Fitting a nanobody to a DUF7662 domain

A binder at this site had to cover exposed aromatic and methionine side chains while accommodating the charged residues and backbone polar groups around them. Burying greasy surface is generally favorable, but burying a polar group without a hydrogen-bond partner is costly. The target was a DUF7662 domain-containing protein from Bradyrhizobium, possibly just one domain of it, and the binder was a nanobody. Every structure and binding outcome here was predicted by computation, and none was measured.

Target sequence: MSFRKSIYEPLHQRLLSARGQIVRLTFTEMDEILGRKLPASAHKFTAWWSNESFMKAGHTQAWAWMNAGFRAHASIKNHAVEFRRA

Starting nanobody: QVQLVESGGGLVQAGGSLRLSCAASGLTSPLALSGWFRQAPGKEREFVAAINLYGLTSYADSVKGRFTISRDNSKNTQYLQMNSLKPEDTAVYYCAAALDLSLVGVNDFDYWGQGTQVTVSS

Predicted complex (target, then binder):
Amino acid sequence: MSFRKSIYEPLHQRLLSARGQIVRLTFTEMDEILGRKLPASAHKFTAWWSNESFMKAGHTQAWAWMNAGFRAHASIKNHAVEFRRA
Amino acid sequence: QVQLVESGGGLVQAGGSLRLSCAASGLTSPLALSGWFRQAPGKEREFVAAINLYGLTSYADSVKGRFTISRDNSKNTQYLQMNSLKPEDTAVYYCAAALDLSLVGVNDFDYWGQGTQVTVSS
């Protein structure tokens, strides 16, 4: 049985295509890439952006950036995230 | 024709350590994802640890802080260092691998070893 694509697959593909060490995105730009709004928890909790759980059920956003070679560094205050190559 | 062979299993007392190895053969490219799963009698196979081709790791909550996955691409070998072992870690341990991240999920690794028994006595 093959892996089913998550709603975060567009982020995964965007990060695979990136050329630099850092990709900076506002949460609005994240919404545009995903074609849907980020969930409320992404705006409220730094734990949503955790870099230690890409295989954990229900945490498929981490799969999208970690398996493209990035760690997420979010600023909820600034409504933005930096993805930095690991 | 990728083949995975586990080694390093055995009997150990609680609190002890074991290091599992998994050698891959038949590779034409580096593995995109390397993992370990385990299955205790009467239970479903469960995820233990994974490491991707970028060196980023993921662990099941039950083993975090005690187990460490690593791999040596020059030897096509992945390892699971298991410290502070508990009787509930008793299981058959399977190494798993995928060549491509686009189709891989928790249950969708492409290649599996035959398993190595780990028994932790109290």

Residues are numbered sequentially along each chain, without an antibody numbering scheme. A script chose edits to the nanobody, mostly in its binding loops (CDR1, CDR2 and CDR3). Each variant was made from, and compared with, the best design so far, called the incumbent.

1. Changing leucine 56 to valine in CDR2 was predicted to impair binding severely. The leucine had rested against the target's Met66, Gly69, Arg71 and Ala86, whereas the variant could not be placed with confidence. Valine is also hydrophobic, but it is shorter and branches closer to the backbone, so it may have failed to span that patch.

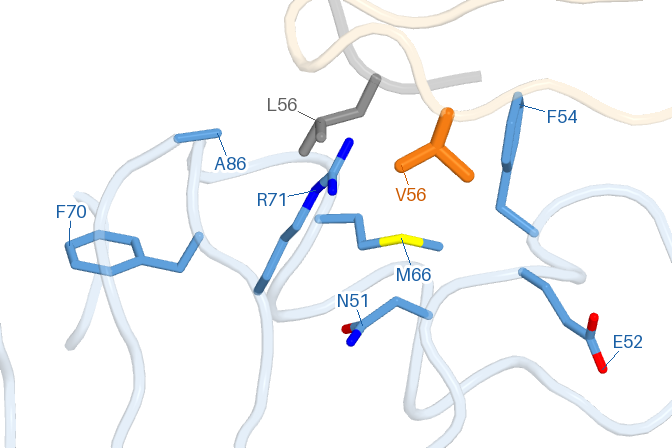
Leucine 56 to valine near target Met66, Arg71 and Ala86, with the old side chain in gray, the new one in orange and target residues in blue. The close-ups each come from a single predicted structure, whose polar contacts are dashed; the discussion ignores those that don't recur across predictions.

2. Tyrosine 59 to arginine, also in CDR2, was predicted to be harmless but no real help. Both side chains only grazed the target's Glu52, and arginine formed no salt bridge with it. The binder's Ser58 gained a hydrogen bond to that glutamate's backbone, but the starting design remained the incumbent.

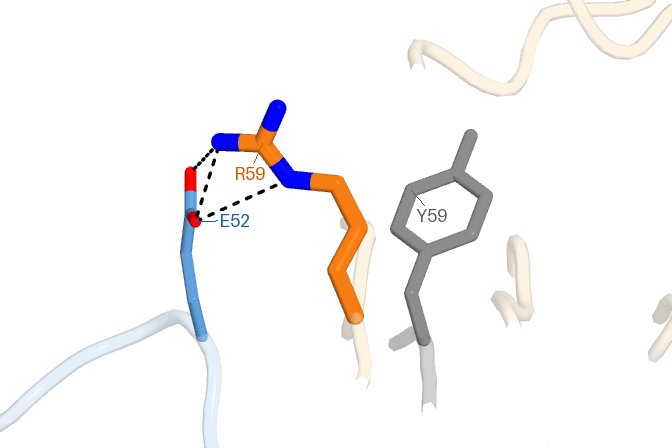
Tyrosine 59 to arginine beside target Glu52.

3. Replacing aspartate 108 with glycine in CDR3 was predicted to improve binding, and the edit was kept. Neither residue made lasting contact with the target, so the contacts did not explain the gain. Removing a charge or freeing the loop's backbone might have contributed.

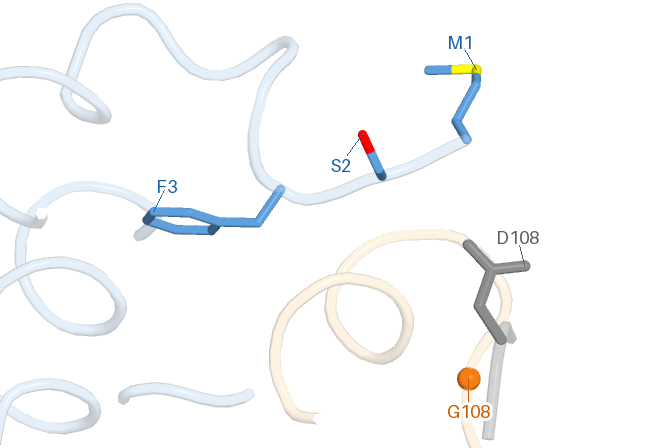
Aspartate 108 to glycine, with target Met1, Ser2 and Phe3.

4. Tyrosine 54 to lysine in CDR2 was predicted to be very harmful. The ring had lain across the target's Asn67, Ala68 and Gly69, at the end of a helix, and no reliable complex emerged without it. A flexible, charged chain was probably a poor substitute for a flat face against these small residues.

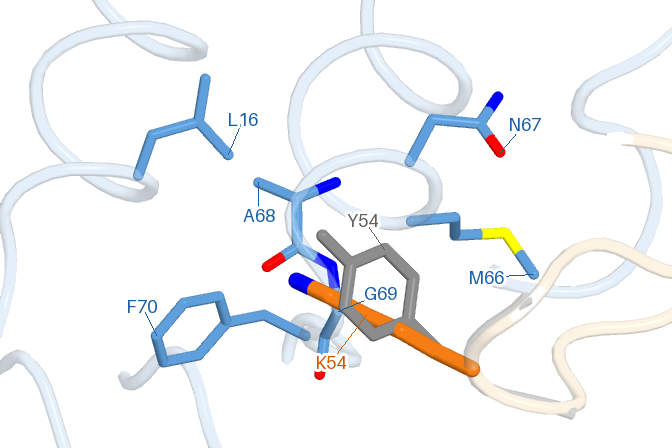
Tyrosine 54 to lysine, laid onto the earlier design's pose, near target Asn67, Ala68 and Gly69.

5. With leucine 101 changed to tyrosine in CDR3, predicted binding was greatly impaired. Leucine had nestled against the target's Trp63 and Asn67, but the variant's position on the target was uncertain. The longer, rigid ring may not have fitted the space beside that helix.

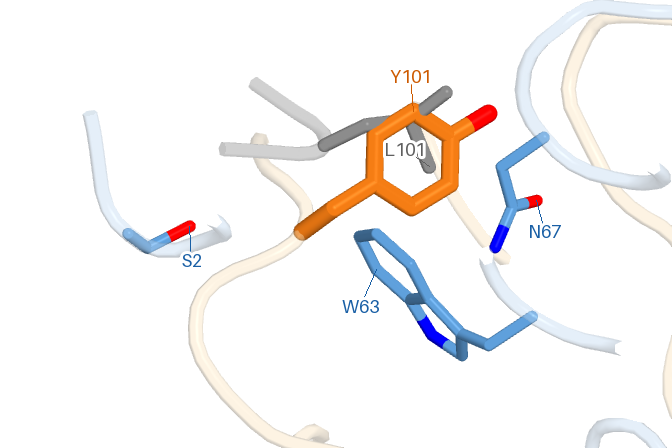
Leucine 101 to tyrosine near target Trp63 and Asn67.

6. Leucine 56 to serine was predicted to impair binding heavily. No dependable pose replaced the one in which leucine covered the target's Met66, Gly69, Arg71 and Ala86. Serine and valine differ in polarity but are both shorter than leucine, which suggested that this position needed hydrophobic reach.

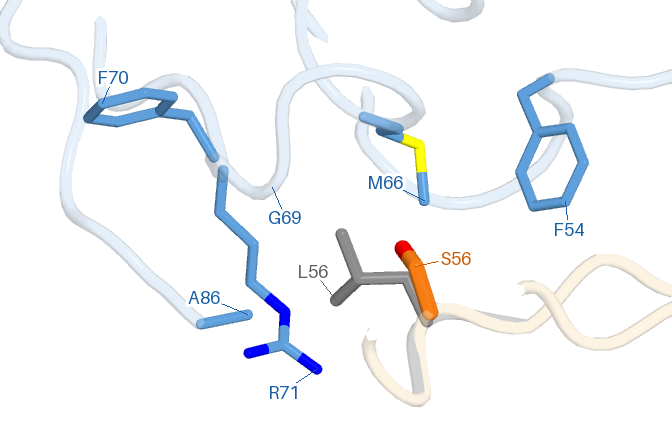
Leucine 56 to serine, laid onto the earlier design's pose, near target Met66, Gly69, Arg71 and Ala86.

7. Swapping asparagine 52 for arginine in CDR2 was predicted to do great harm. Asparagine had hydrogen-bonded to the target's Asn67 and to the backbone of its Met66, while the variant found no convincing placement. Arginine can donate hydrogen bonds too, but its length probably carried it past those partners.

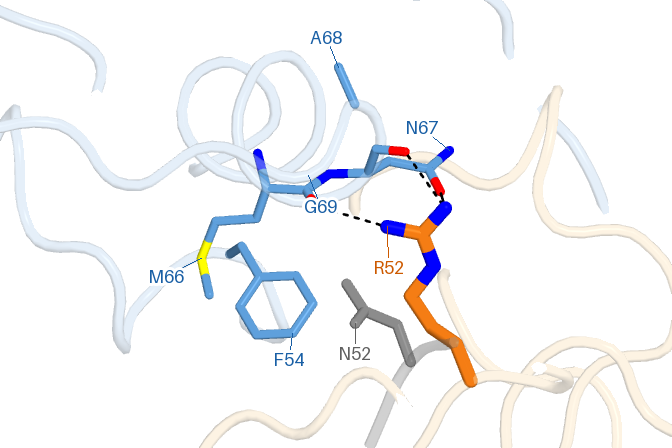
Asparagine 52 to arginine near target Met66 and Asn67.

8. Serine 58 to asparagine in CDR2 was predicted to impair binding sharply. Serine had sat against the target's Phe54 and Met55 and hydrogen-bonded to the backbone of both. The variant gave no trustworthy pose, perhaps because an amide was too bulky for such a close approach to the target's main chain.

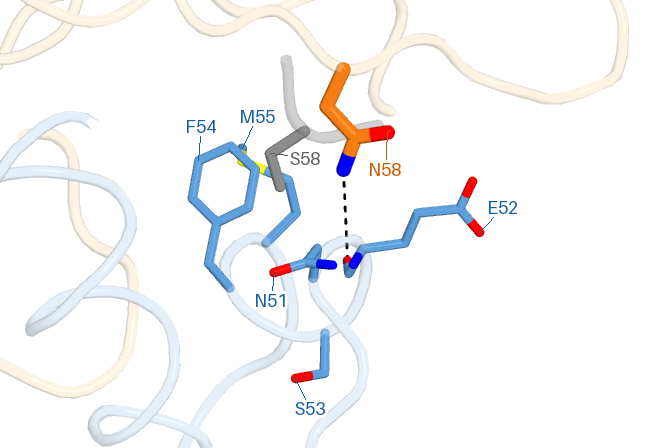
Serine 58 to asparagine beside target Ser53, Phe54 and Met55.

9. Exchanging valine 104 for tryptophan in CDR3 was predicted to be helpful, and this variant became the incumbent. Valine had reached only the target's Trp63. Tryptophan retained that contact and extended to Ser6, Tyr8, Glu9, His12, Thr60 and Ala64, so its broad ring plausibly filled unused space between target helices. Elsewhere, binder Asp61 regained a salt bridge with target Lys56 and binder Asn107 met target Phe3, while binder Ala50 lost touch with target Met55.

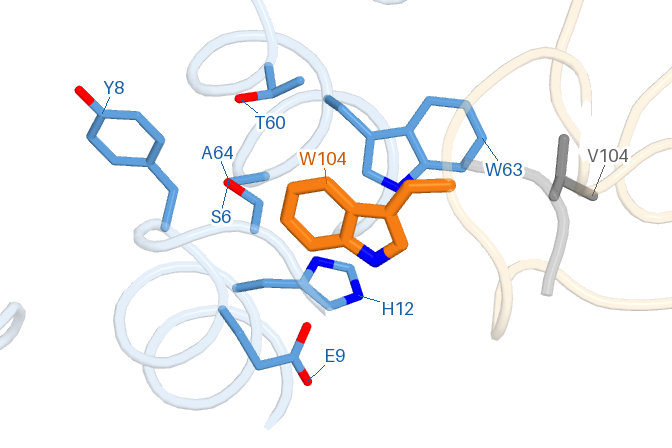
Valine 104 to tryptophan, with the old binder laid onto the new pose, among target Tyr8, Glu9, His12 and Trp63.

10. Leucine 101 to threonine was predicted to impair binding. Threonine preserved the contacts with target Trp63 and Asn67, hydrogen-bonded to target His12, and made another hydrogen bond to Trp63 through its own backbone. However, the binder's Trp104 lost its contacts with target Tyr8, Glu9 and His12. The new bonds apparently did not repay the lost packing, and with tyrosine also disfavored, leucine seemed the better fit.

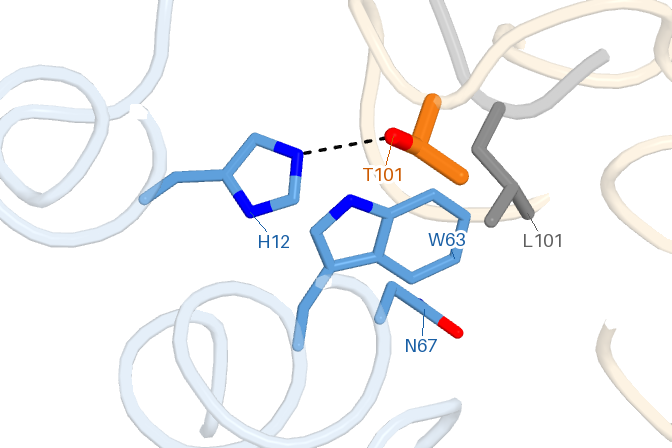
Leucine 101 to threonine near target His12, Trp63 and Asn67.

11. Turning serine 58 into leucine was predicted to be highly harmful. Serine had been tucked against the target's Ser53, Phe54 and Met55, bonding to the backbone of the last two, and the variant had no credible pose. Leucine added bulk and removed the hydroxyl, and either change could have been responsible.

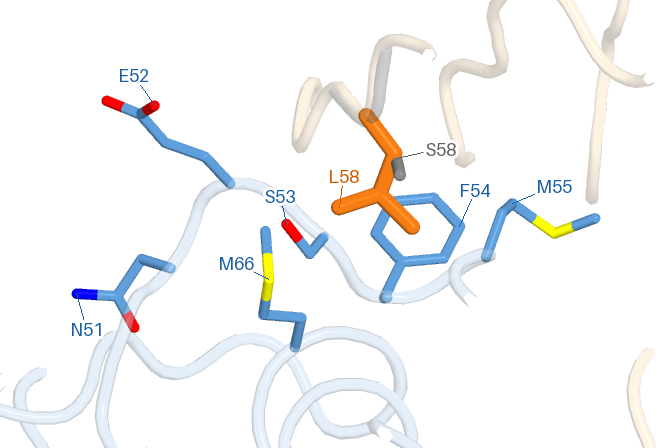
Serine 58 to leucine, laid onto the earlier design's pose, near target Ser53, Phe54 and Met55.

12. Shortening leucine 103 to valine in CDR3 was predicted to improve binding, and the edit was carried forward. Leucine had brushed the target's Phe3 and Trp63, and valine brushed Arg4 and Trp63. Such faint contacts did not account for the improvement.

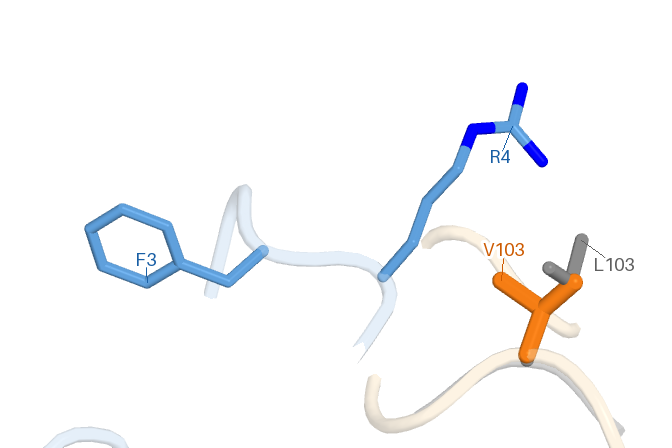
Leucine 103 to valine, with target Phe3 and Arg4.

13. For glycine 105 to serine in CDR3, the prediction was a large impairment of binding. Glycine had lightly touched the target's Met55 and Trp63, whereas serine only skimmed its Ser2. Binder Leu33 lost its contact with target Trp63, although binder Ala50 recovered one with target Met55. The loop may have needed glycine's flexibility or lack of a side chain next to its own Trp104.

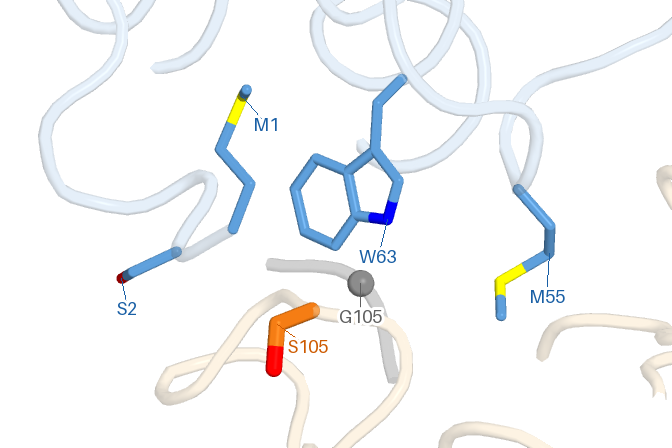
Glycine 105 to serine, with target Ser2, Met55 and Trp63.

14. Asparagine 52 to histidine was predicted to impair binding badly. The variant could not be positioned reliably, leaving no clear counterpart to asparagine's hydrogen bonds with target Met66 and Asn67. Histidine and arginine are both polar and both larger, so the size and geometry of the amide probably mattered more than polarity alone.

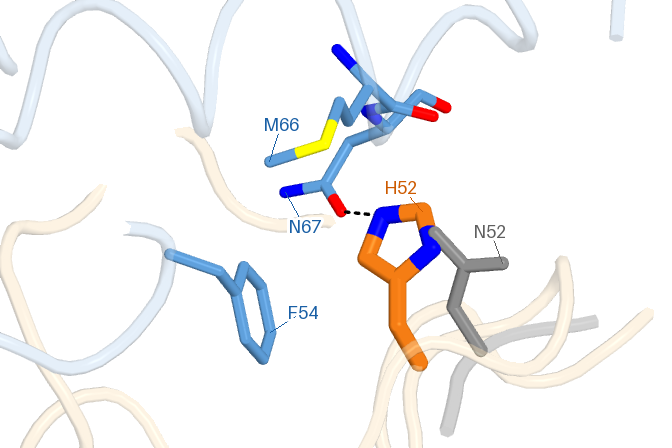
Asparagine 52 to histidine near target Phe54, Met66 and Asn67.

15. Substituting leucine 33 with isoleucine in CDR1 was predicted to be severely harmful. Leucine had pressed against the target's Phe54 and Trp63, but isoleucine made only glancing contact with Trp63 and Asn67. The two are isomers, so the likely cause was shape: moving the branch toward the backbone seemed to spoil the fit against both rings.

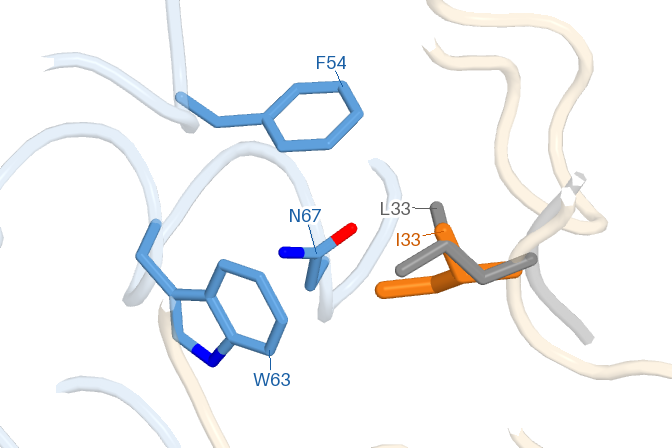
Leucine 33 to isoleucine near target Phe54, Trp63 and Asn67.

16. Trimming serine 58 to alanine was predicted to impair binding substantially. Alanine still lay against the target's Phe54 and Met55, but the hydrogen bonds to their backbone were gone. Since this edit removed only the hydroxyl, crowding could not explain it. Together with asparagine and leucine, it suggested that the position needed both small size and hydrogen bonding.

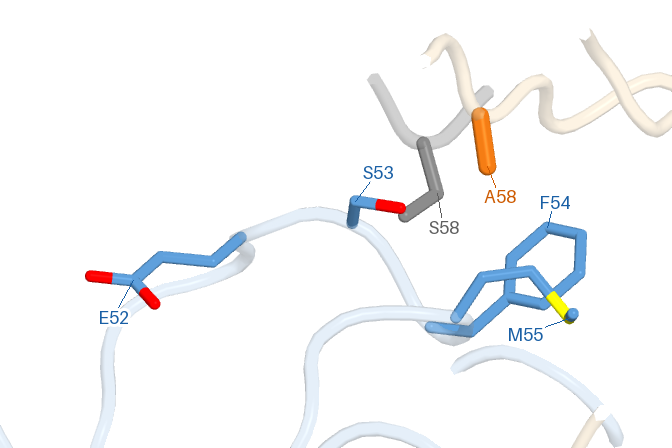
Serine 58 to alanine beside target Phe54 and Met55.

17. Enlarging alanine 50 to valine in CDR2 was predicted to do major harm. Valine added target Met55 to alanine's contact with Phe54, but binder Leu33 lost its hold on Phe54. Binder Ser58 also traded its hydrogen bonds with the backbone of target Phe54 and Met55 for one with that of Glu52. The extra methyl groups probably nudged this target loop out of its seat.

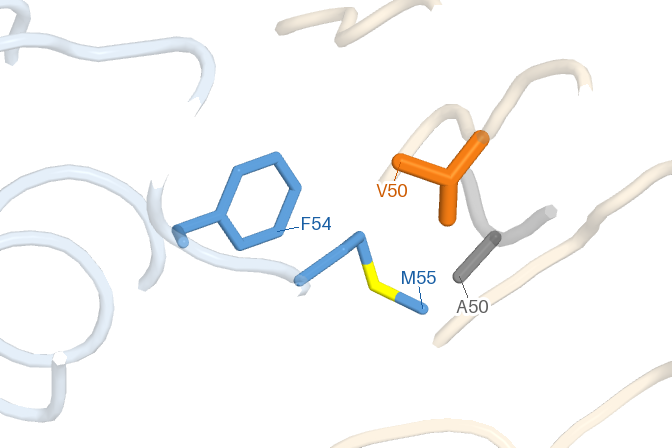
Alanine 50 to valine against target Phe54 and Met55.

The best design overall was variant 12, which combined aspartate 108 to glycine, valine 104 to tryptophan and leucine 103 to valine. It was predicted to bind far better than the starting nanobody, with moderate confidence in the modelled interface.

Final nanobody: QVQLVESGGGLVQAGGSLRLSCAASGLTSPLALSGWFRQAPGKEREFVAAINLYGLTSYADSVKGRFTISRDNSKNTQYLQMNSLKPEDTAVYYCAAALDLSVWGVNGFDYWGQGTQVTVSS

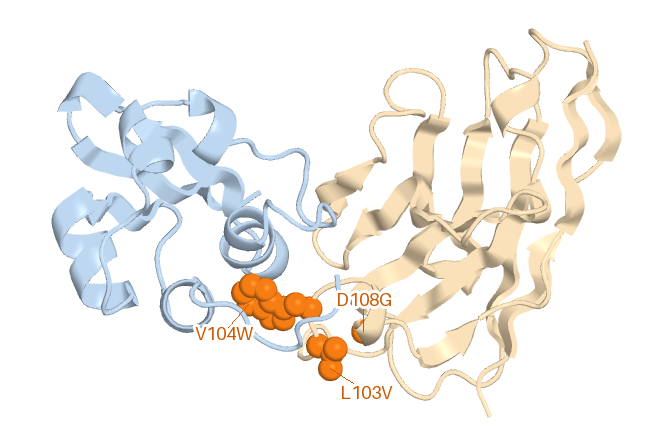
The whole final complex, with the target in pale blue, the binder in pale orange and side chains that differ from the start as orange spheres.

What the predictions favored first was a close fit around the target's Phe54 and Met55. On the binder, that meant leucine at 33, a small alanine at 50 and a serine hydroxyl at 58 to engage the target's backbone. Binder Phe47 and Phe109 also covered target Met55, and binder Asp61 paired with target Lys56, though those positions were never varied.

Along the target's Trp63 to Arg71 stretch, the predictions favored a compact amide at binder position 52, tyrosine's flat ring at 54, and leucines at 56 and 101. The clearest room for growth was at 104, where tryptophan reached from target Trp63 across to Tyr8, Glu9 and His12. Around it, glycine was preferred at 105, as were valine at 103 and glycine at 108 for less evident reasons.

The predictions argued against adding bulk at binder positions 50, 52, 58 and 105, removing the hydroxyl at 58, putting lysine at 54, and shortening or reshaping the leucines at 33, 56 and 101. They also disfavored gaining a local contact at the expense of a neighbor's established packing or hydrogen bonds.